Editing a nanobody against a DUF2007 domain-containing protein

The starting design is a 117-residue nanobody that sits against a mostly helical patch of a DUF2007 domain-containing protein from Alphaproteobacteria. All structures and outcomes here are computed predictions, untested by experiment.

Target sequence: MKELMRSNDAVLISFVDALLKEAQIPHFVADQHMSILDGSIGALPRRIMVESDEIEKARRLMRDSDLGHELSTGS

Starting nanobody: EVQLVESGGGLVQPGRSLTLSCAASGSTITFYIEGWYRQAPGKQRELVAAISGSIPLYADSVKGRFTISRDNAKNSIYLQMNSLRPEDTALYYCARYVRGYGSYSYWGQGTQVTVSS

Predicted starting complex, target first:
């Protein structure tokens, strides 16, 4: 699994999740560890992880959707 | 500063149609992802339809019945909802994602759609 992108924005995450589902690209949305205390939670971005042999396909799909700037560096 | 205003909700019978509208005011900001979300009582908010550029995406539960579109001249997006079912009853929200420094989304206050006989 490689990191495709990370974001705190629910609209971006939900759109990319749906985009990858439509393209039938295996992936999952990884949450960062969450403290049990609410006051220390939510600062860490969610990550979209893609299978290593599908990562370039996913990156190309994001670029074609004008989302290339959201890609993680070196992932 | 940007305000998103939804309209077009209402009470309709099953099998009928509604068109939701979402206009953005107070800015010329370019939105990169624009979409409709809904939340029924006791459920989590879920994506209904979204568009980025000319590429639309739909939840499986609405494919073939709902159509998202964008009118750039009016800075508006629309959701055409056909063949409405009771399970489509929810508060429908418009959301728009802004690319750039401090990337974030704007959300409307929602418009109620109720499908009941």
């Amino acid at each position: 699994m490689k990191e495709l992108m990370r974001s705190n924005d629910a609209v971006l995450i939900s759109f990319v999740d749906a985009l990858l589902k439509e393209a039938q690209i295996p992936h999952f949305v990884a949450d960062q560890h969450m403290s049990i205390l609410d006051g220390s939670i939510g600062a860490l971005p969610r990550r979209i992880m893609v299978e290593s042999d599908e990562i370039e396909k996913a990156r190309r799909l994001m670029r074609d959707s004008d989302l290339g700037h959201e890609l993680s560096t070196g992932s | 500063e940007v305000q998103l205003v939804e309209s077009g909700g209402g009470l309709v019978q099953p099998g009928r149609s509604l068109t939701l509208s979402c206009a953005a005011s107070g800015s010329t900001i370019t939105f990169y992802i624009e979409g409709w979300y809904r939340q029924a009582p006791g459920k989590q908010r879920e994506l209904v339809a979204a568009i980025s550029g000319s590429i639309p995406l739909y939840a499986d539960s609405v494919k073939g019945r709902f159509t998202i579109s964008r009118d750039n001249a009016k800075n508006s997006i629309y959701l055409q909802m056909n063949s409405l079912r009771p399970e489509d009853t929810a508060l429908y929200y418009c959301a728009r994602y802004v690319r750039g420094y401090g990337s974030y989304s704007y959300w409307g206050q929602g418009t109620q759609v109720t499908v009941s006989s």

Numbering runs sequentially along each chain, not by an antibody scheme. The binder's Ile33, Tyr37, Ala50, Leu57, Tyr97 and Trp107 cover a hydrophobic surface around target Val11, Leu12 and Phe15. At its rim, binder Ser105 hydrogen-bonds to target Asp9, while the binding loops also reach the target's stretch from Ser65 to Glu70. Each design is made from the running best, initially this nanobody, and compared with it.

Design 1 is I55Q/Y97F/R99N/Y104Q. Binder Ile55 rests on target Ser65, Tyr97 and Arg99 hydrogen-bond to target Glu70 and His69 respectively, and Tyr104 grazes target Asp9. Predicted affinity holds about level, and the edits are not kept. Gln55 loses steady contact and Phe97 lacks the bonding hydroxyl, but the ring's hydrophobic contacts survive and Asn99 still bonds to target His69, which may be enough.

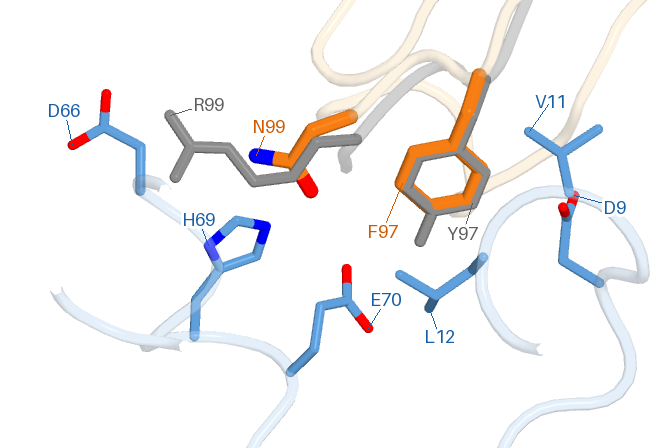
Y97F/R99N near target Val11, Leu12, His69 and Glu70, with old side chains gray, new ones orange and target residues blue. The close-ups each come from a single predicted structure, whose polar contacts are dashed; a bond that most other predictions lack is treated as absent in the text.

Design 2 makes Y32V/I33L/S105T. Binder Tyr32 lies against target Asp66, Ile33 meets target Val11, Leu12, Phe15 and Leu67, and Ser105 bonds to target Asp9. Predicted affinity hardly moves, so the start remains the running best. Leu33 loses target Leu67, but stays on the hydrophobic patch, and Thr105 retains the hydrogen bonds, suggesting that similar chemistry is tolerated here.

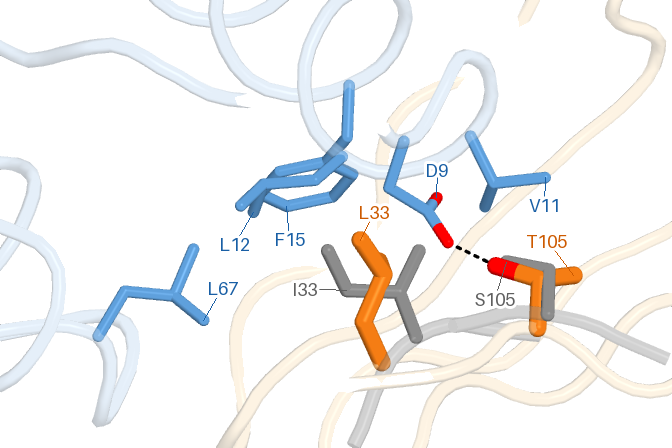
I33L/S105T beside target Asp9, Val11, Leu12, Phe15 and Leu67.

In design 3, I55V/L57D/S103A changes binder Leu57, which lies along target Phe15, Ala18, Leu19 and Glu22, plus Ile55 on target Ser65 and Ser103 near target Glu70. Predicted affinity falls. The nanobody cannot be placed reliably, so its new contacts are unknown. A carboxylate facing hydrophobic residues and a glutamate is a plausible cause.

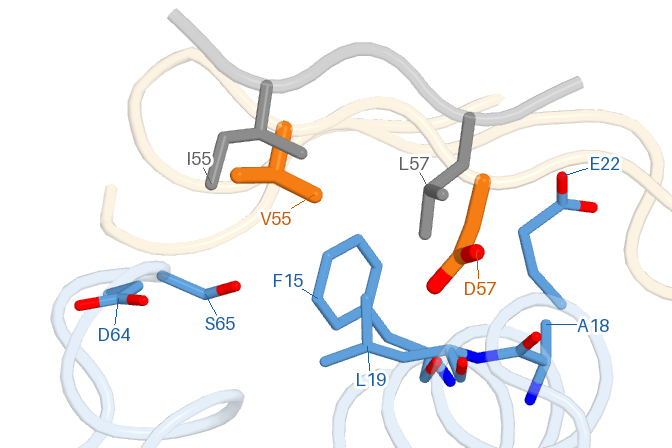
L57D/I55V with target Phe15, Ala18, Leu19, Glu22 and Ser65.

Design 4, L57Y/S103N/S105D, alters the same binder Leu57 and Ser103, along with Ser105, the partner of target Asp9. Predicted affinity falls sharply, and no dependable arrangement emerges. Binder Asp105 may repel that aspartate, and tyrosine may be too bulky at position 57.

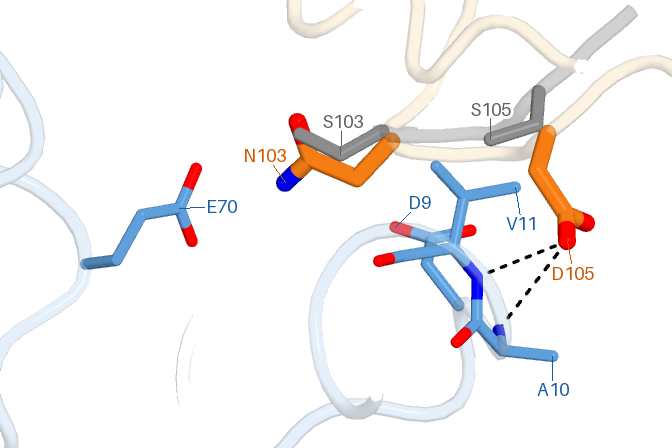
S105D/S103N with target Asp9, Ala10, Val11 and Glu70.

Design 5 carries I51R/A95G/S105V. Binder Ile51 and Ala95 only brush target Phe15 and Val11 respectively, while Ser105 bonds to target Asp9. The result is a fall in predicted affinity, with the docking uncertain. Valine cannot replace the serine hydroxyl, though the other edits could also unsettle the nanobody's own fold.

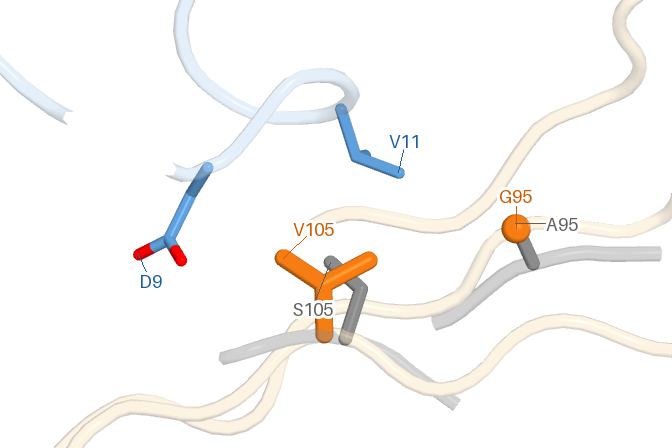
S105V/A95G beside target Asp9 and Val11.

Design 6 is Y32R/L57I/Y104R. Binder Tyr32 touches target Asp66, Leu57 covers the target helix around Ala18, and Tyr104 skims target Asp9. Predicted affinity rises, making this the running best. Arg32 forms a salt bridge with target Asp66, Ile57 keeps the hydrophobic contacts but leaves target Glu22, and Arg104 stays peripheral. Positive charge probably suits this acidic site, although no single edit can be credited.

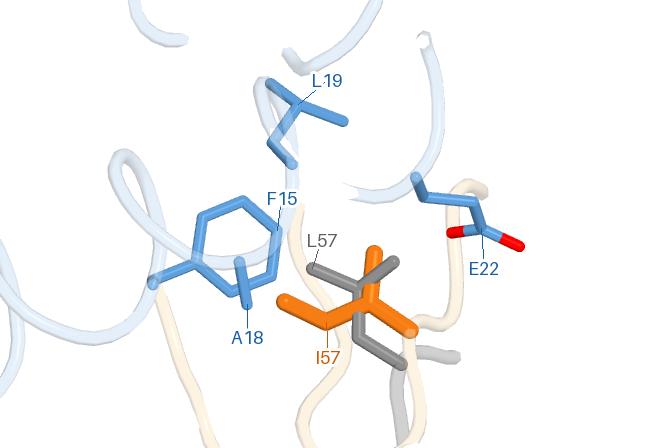
L57I against target Phe15, Ala18, Leu19 and Glu22.

Design 7 introduces G53N/V98A/S103A. Binder Gly53 lightly touches target Ser65 and Asp66, Ser103 grazes target Asp9, and Val98 has no lasting contact. With predicted affinity about unchanged, the edits are set aside. Asn53 hydrogen-bonds to the backbone of target Asp64, but binder Ile55 comes off target Ser65, perhaps offsetting the gain.

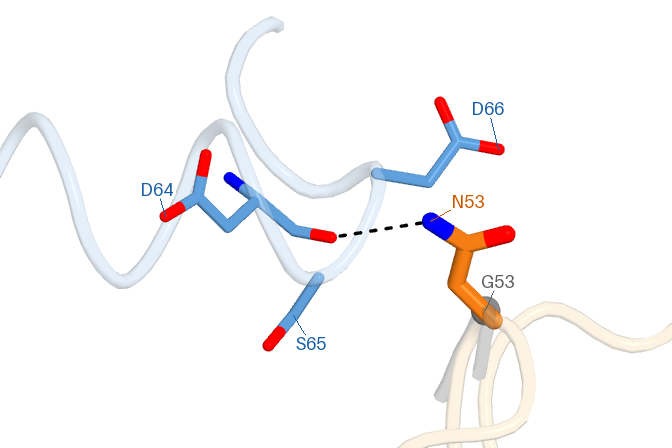
G53N beside target Asp64, Ser65 and Asp66.

Design 8, I33K/I57V/S105Y, edits two binder isoleucines that touch target Phe15 and the serine bonded to target Asp9. Predicted affinity falls steeply. There is no trustworthy complex to inspect, but burying lysine in the hydrophobic center should be costly, and tyrosine may not fit the serine's space.

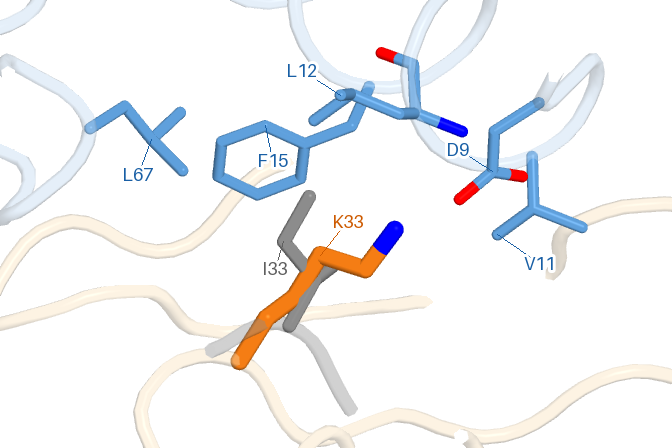
I33K among target Val11, Leu12, Phe15 and Leu67.

Design 9 makes R32S/S52A/I57L. Binder Arg32 pairs with target Asp66, Ser52 bonds to the backbone of target Ser65, and Ile57 rests on the target helix. Predicted affinity stays much the same, and design 6 stands. The salt bridge and the serine's bond disappear, while binder Gly53 gains a backbone hydrogen bond to target Ser65, which may compensate.

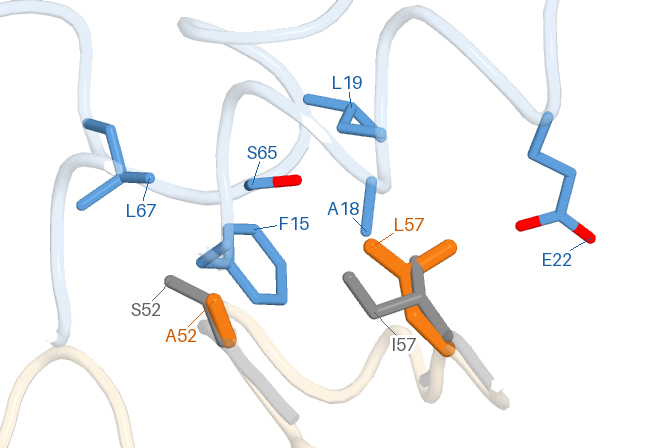
I57L/S52A with target Phe15, Ala18, Leu19, Glu22 and Ser65.

Design 10 combines T28D/S52A/G53N. Binder Thr28 has no steady partner, Ser52 meets target Phe15 and Ser65, and Gly53 skims target Ser65 and Asp66. Predicted affinity rises, and this becomes the running best. Ala52 stays on target Phe15, Asn53 bonds to the backbone of target Asp64, and binder Ile55 shifts onto that aspartate. S52A and G53N each appeared earlier without a net gain, so they may work best together, though Asp28 could contribute without touching the target.

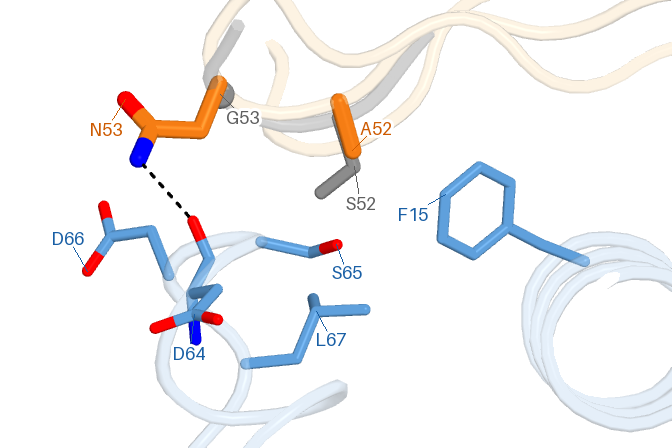
S52A/G53N near target Phe15, Asp64, Ser65 and Asp66.

Design 11 is R32S/A52S/N53G/I57L. Binder Arg32 and Asn53 hold target Asp66 and Asp64, while Ala52 and Ile57 touch target Phe15. Here predicted affinity falls. Ser52 regains its bond to target Ser65, apparently too little to replace the lost salt bridge and asparagine contacts.

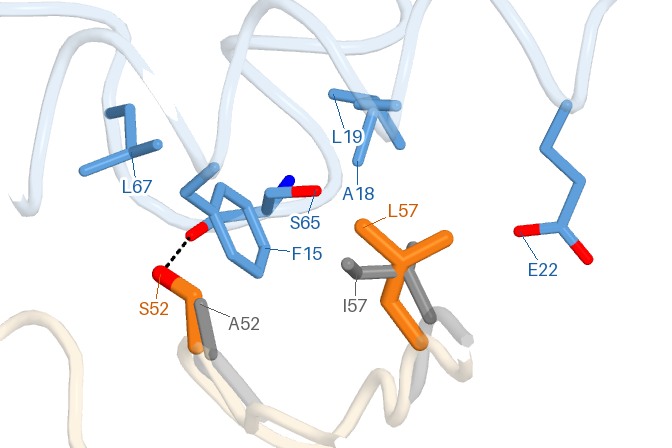
I57L/A52S with target Phe15, Ala18, Leu19, Glu22 and Ser65.

Design 12, R32E/I57F/S105A, changes the binder's partners for target Asp66, the helix around Ala18, and Asp9. A large fall in predicted affinity follows. Glu32 sits near the like charge of target Glu70, Phe57 loses target Phe15 and Leu19, and Ala105 bonds to target Asp9 only through its backbone. Each could contribute.

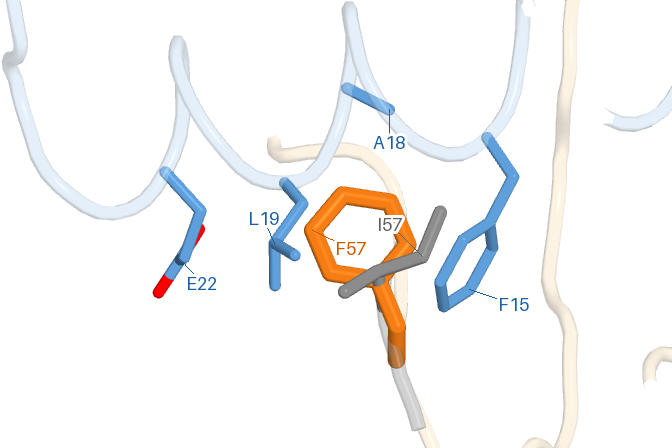
I57F against target Phe15, Ala18, Leu19 and Glu22.

Design 13 carries A52H/Y97V/S105N. Binder Ala52 touches target Phe15, Tyr97 spans target Asp9, Val11, Leu12 and Glu70, and Ser105 bonds to target Asp9. Predicted affinity falls far, leaving the binding geometry unresolved. Larger residues may crowd positions 52 and 105, while valine probably lacks the tyrosine's reach.

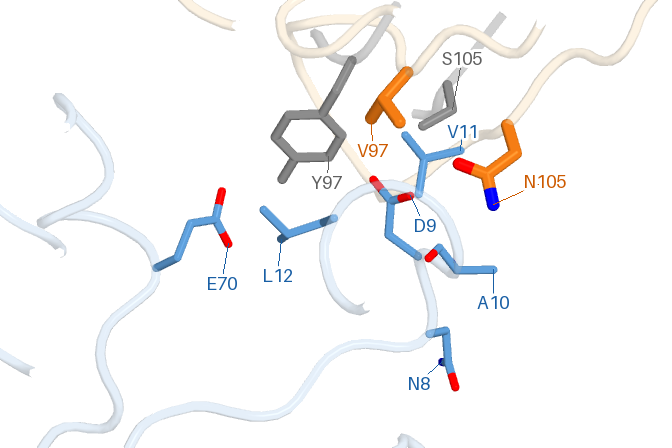
Y97V/S105N with target Asp9, Val11, Leu12 and Glu70.

Design 14 makes P56T/V98A/G100S/S103A. Binder Pro56 grazes target Glu22, and the other three have no steady contact. Predicted affinity rises, and all four edits are carried forward. The new residues engage the target no more than the old, so their contacts do not explain the gain. Binder Arg99 now lies against target Glu70, possibly reflecting a change in loop shape.

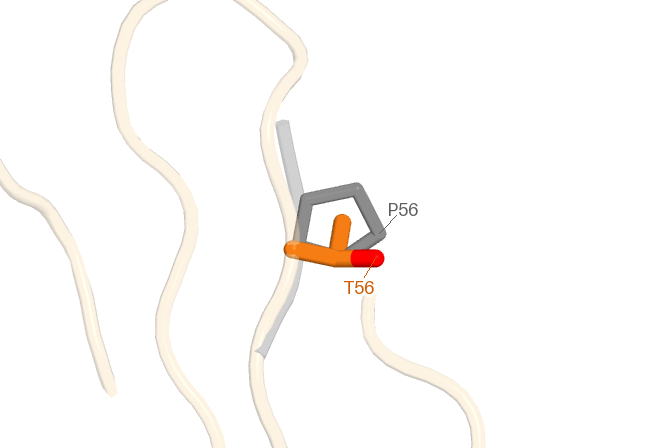
P56T, with no target residue close enough to be drawn.

Design 15 applies D28T/A52S/N53G. Binder Asp28 has no regular partner, Ala52 touches target Phe15, and Asn53 meets target Asp64 through Asp66. Predicted affinity falls. Ser52 bonds to target Ser65 again, but Gly53 makes no lasting contact. This exact reversal of design 10 supports the value of those edits as a group.

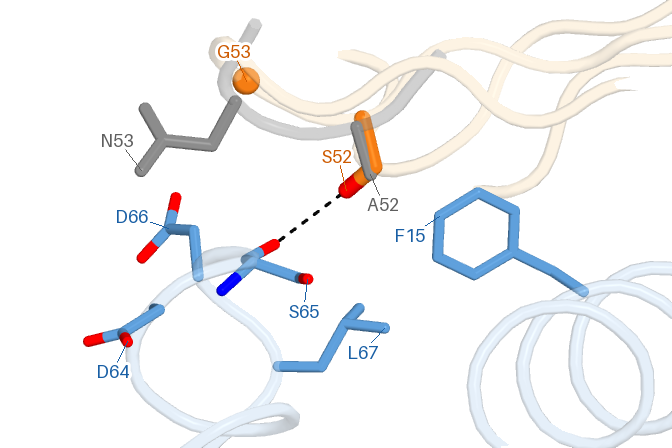
A52S/N53G near target Phe15, Asp64, Ser65 and Asp66.

Design 16 is N53G/I57L/R104P. Binder Asn53 bonds to target Asp64, Ile57 covers target Phe15, Ala18 and Leu19, and Arg104 brushes target Asp9. Predicted affinity falls markedly. Leu57 reaches target Glu22, but the asparagine's bond is gone, and binder Arg99 loses a salt bridge to target Glu70. Proline may distort the loop as well as remove a positive charge.

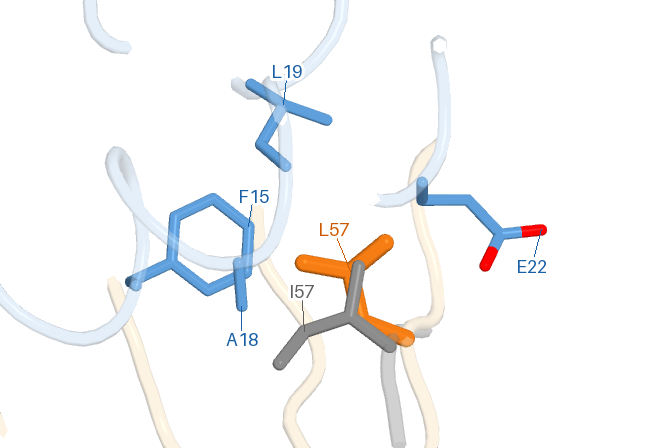
I57L against target Phe15, Ala18, Leu19 and Glu22.

In design 17, I55M/Y97H/R99L replaces binder Ile55, now only in glancing contact, and Tyr97 and Arg99, which both engage target Glu70. Predicted affinity falls heavily. Met55 remains marginal, His97 bonds to target Asp9, and Leu99 touches target His69. Neither holds the glutamate, a possible cause, though design 1 tolerated losing the tyrosine's bond. Histidine may also suit the hydrophobic patch less than phenylalanine did.

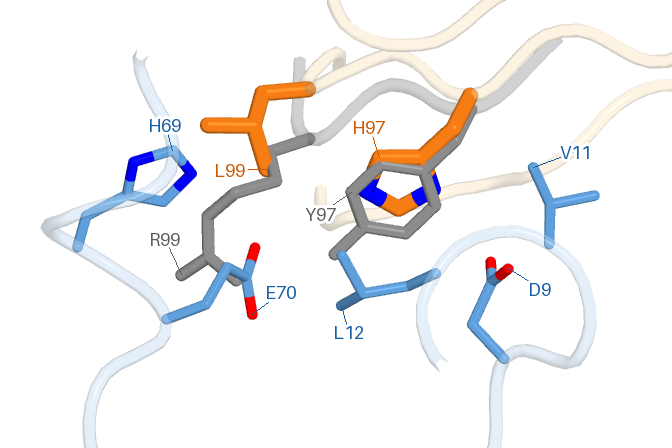
Y97H/R99L with target Asp9, Val11, Leu12, His69 and Glu70.

Design 18 makes R32L/A52S/S105T, at binder residues touching target Asp66, Phe15 and Asp9 respectively. The fall in predicted affinity is large. Leu32 trades the salt bridge for contact with target Leu67, Ser52 bonds to target Ser65, and Thr105 loses the backbone bond to target Asp9. Threonine was tolerated in design 2, and loss of the arginine in design 9, so the combination may be responsible.

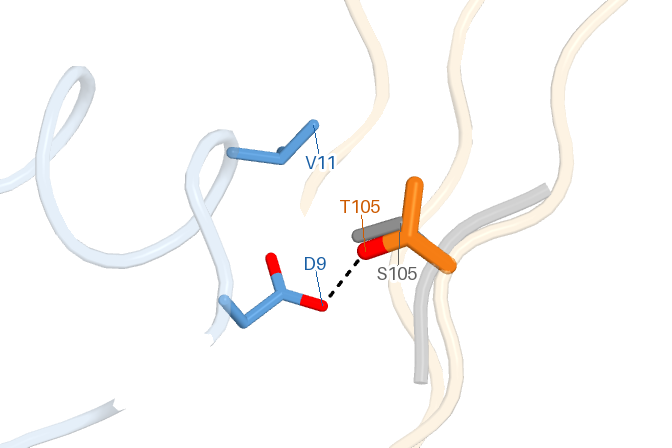
S105T beside target Asp9 and Val11.

The overall best is design 14, carrying T28D/Y32R/S52A/G53N/P56T/L57I/V98A/G100S/S103A/Y104R. Its predicted affinity is far above the start's, and its interface is modelled with moderate confidence.

Final nanobody: EVQLVESGGGLVQPGRSLTLSCAASGSDITFRIEGWYRQAPGKQRELVAAIANSITIYADSVKGRFTISRDNAKNSIYLQMNSLRPEDTALYYCARYARSYGARSYWGQGTQVTVSS

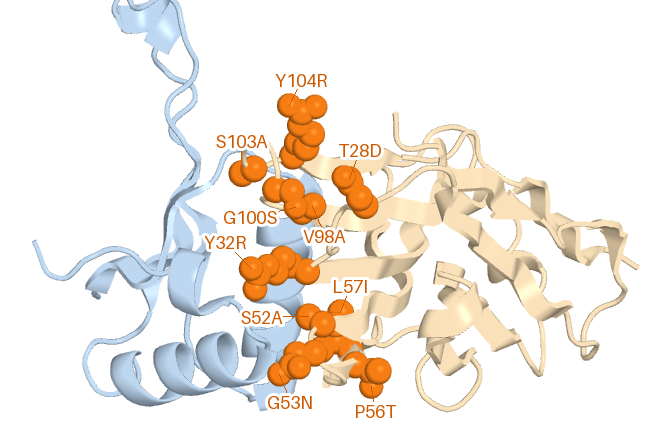
The whole final complex, with the target pale blue, the binder pale orange and side chains that differ from the start as orange spheres.

The predictions favor a binder that covers target Val11, Leu12 and Phe15 with hydrophobic side chains: aliphatic ones at binder positions 33 and 57, small ones at 50 and 52, and tyrosine or perhaps phenylalanine at 97, supported by the unedited Tyr37 and Trp107. Around this center, they favor binder Arg32 and Arg99 opposite target Asp66 and Glu70, Asn53 alongside Ala52 to reach the backbone of target Asp64, and a small hydroxyl residue at 105, preferably serine, for target Asp9.

They disfavor charge at binder positions 33 and 57, aromatic bulk at 57, acidic residues at 32 and 105, and replacements at 105 that are large or lack the hydroxyl. Because every design changes several residues at once, these preferences are inferences from combinations of edits.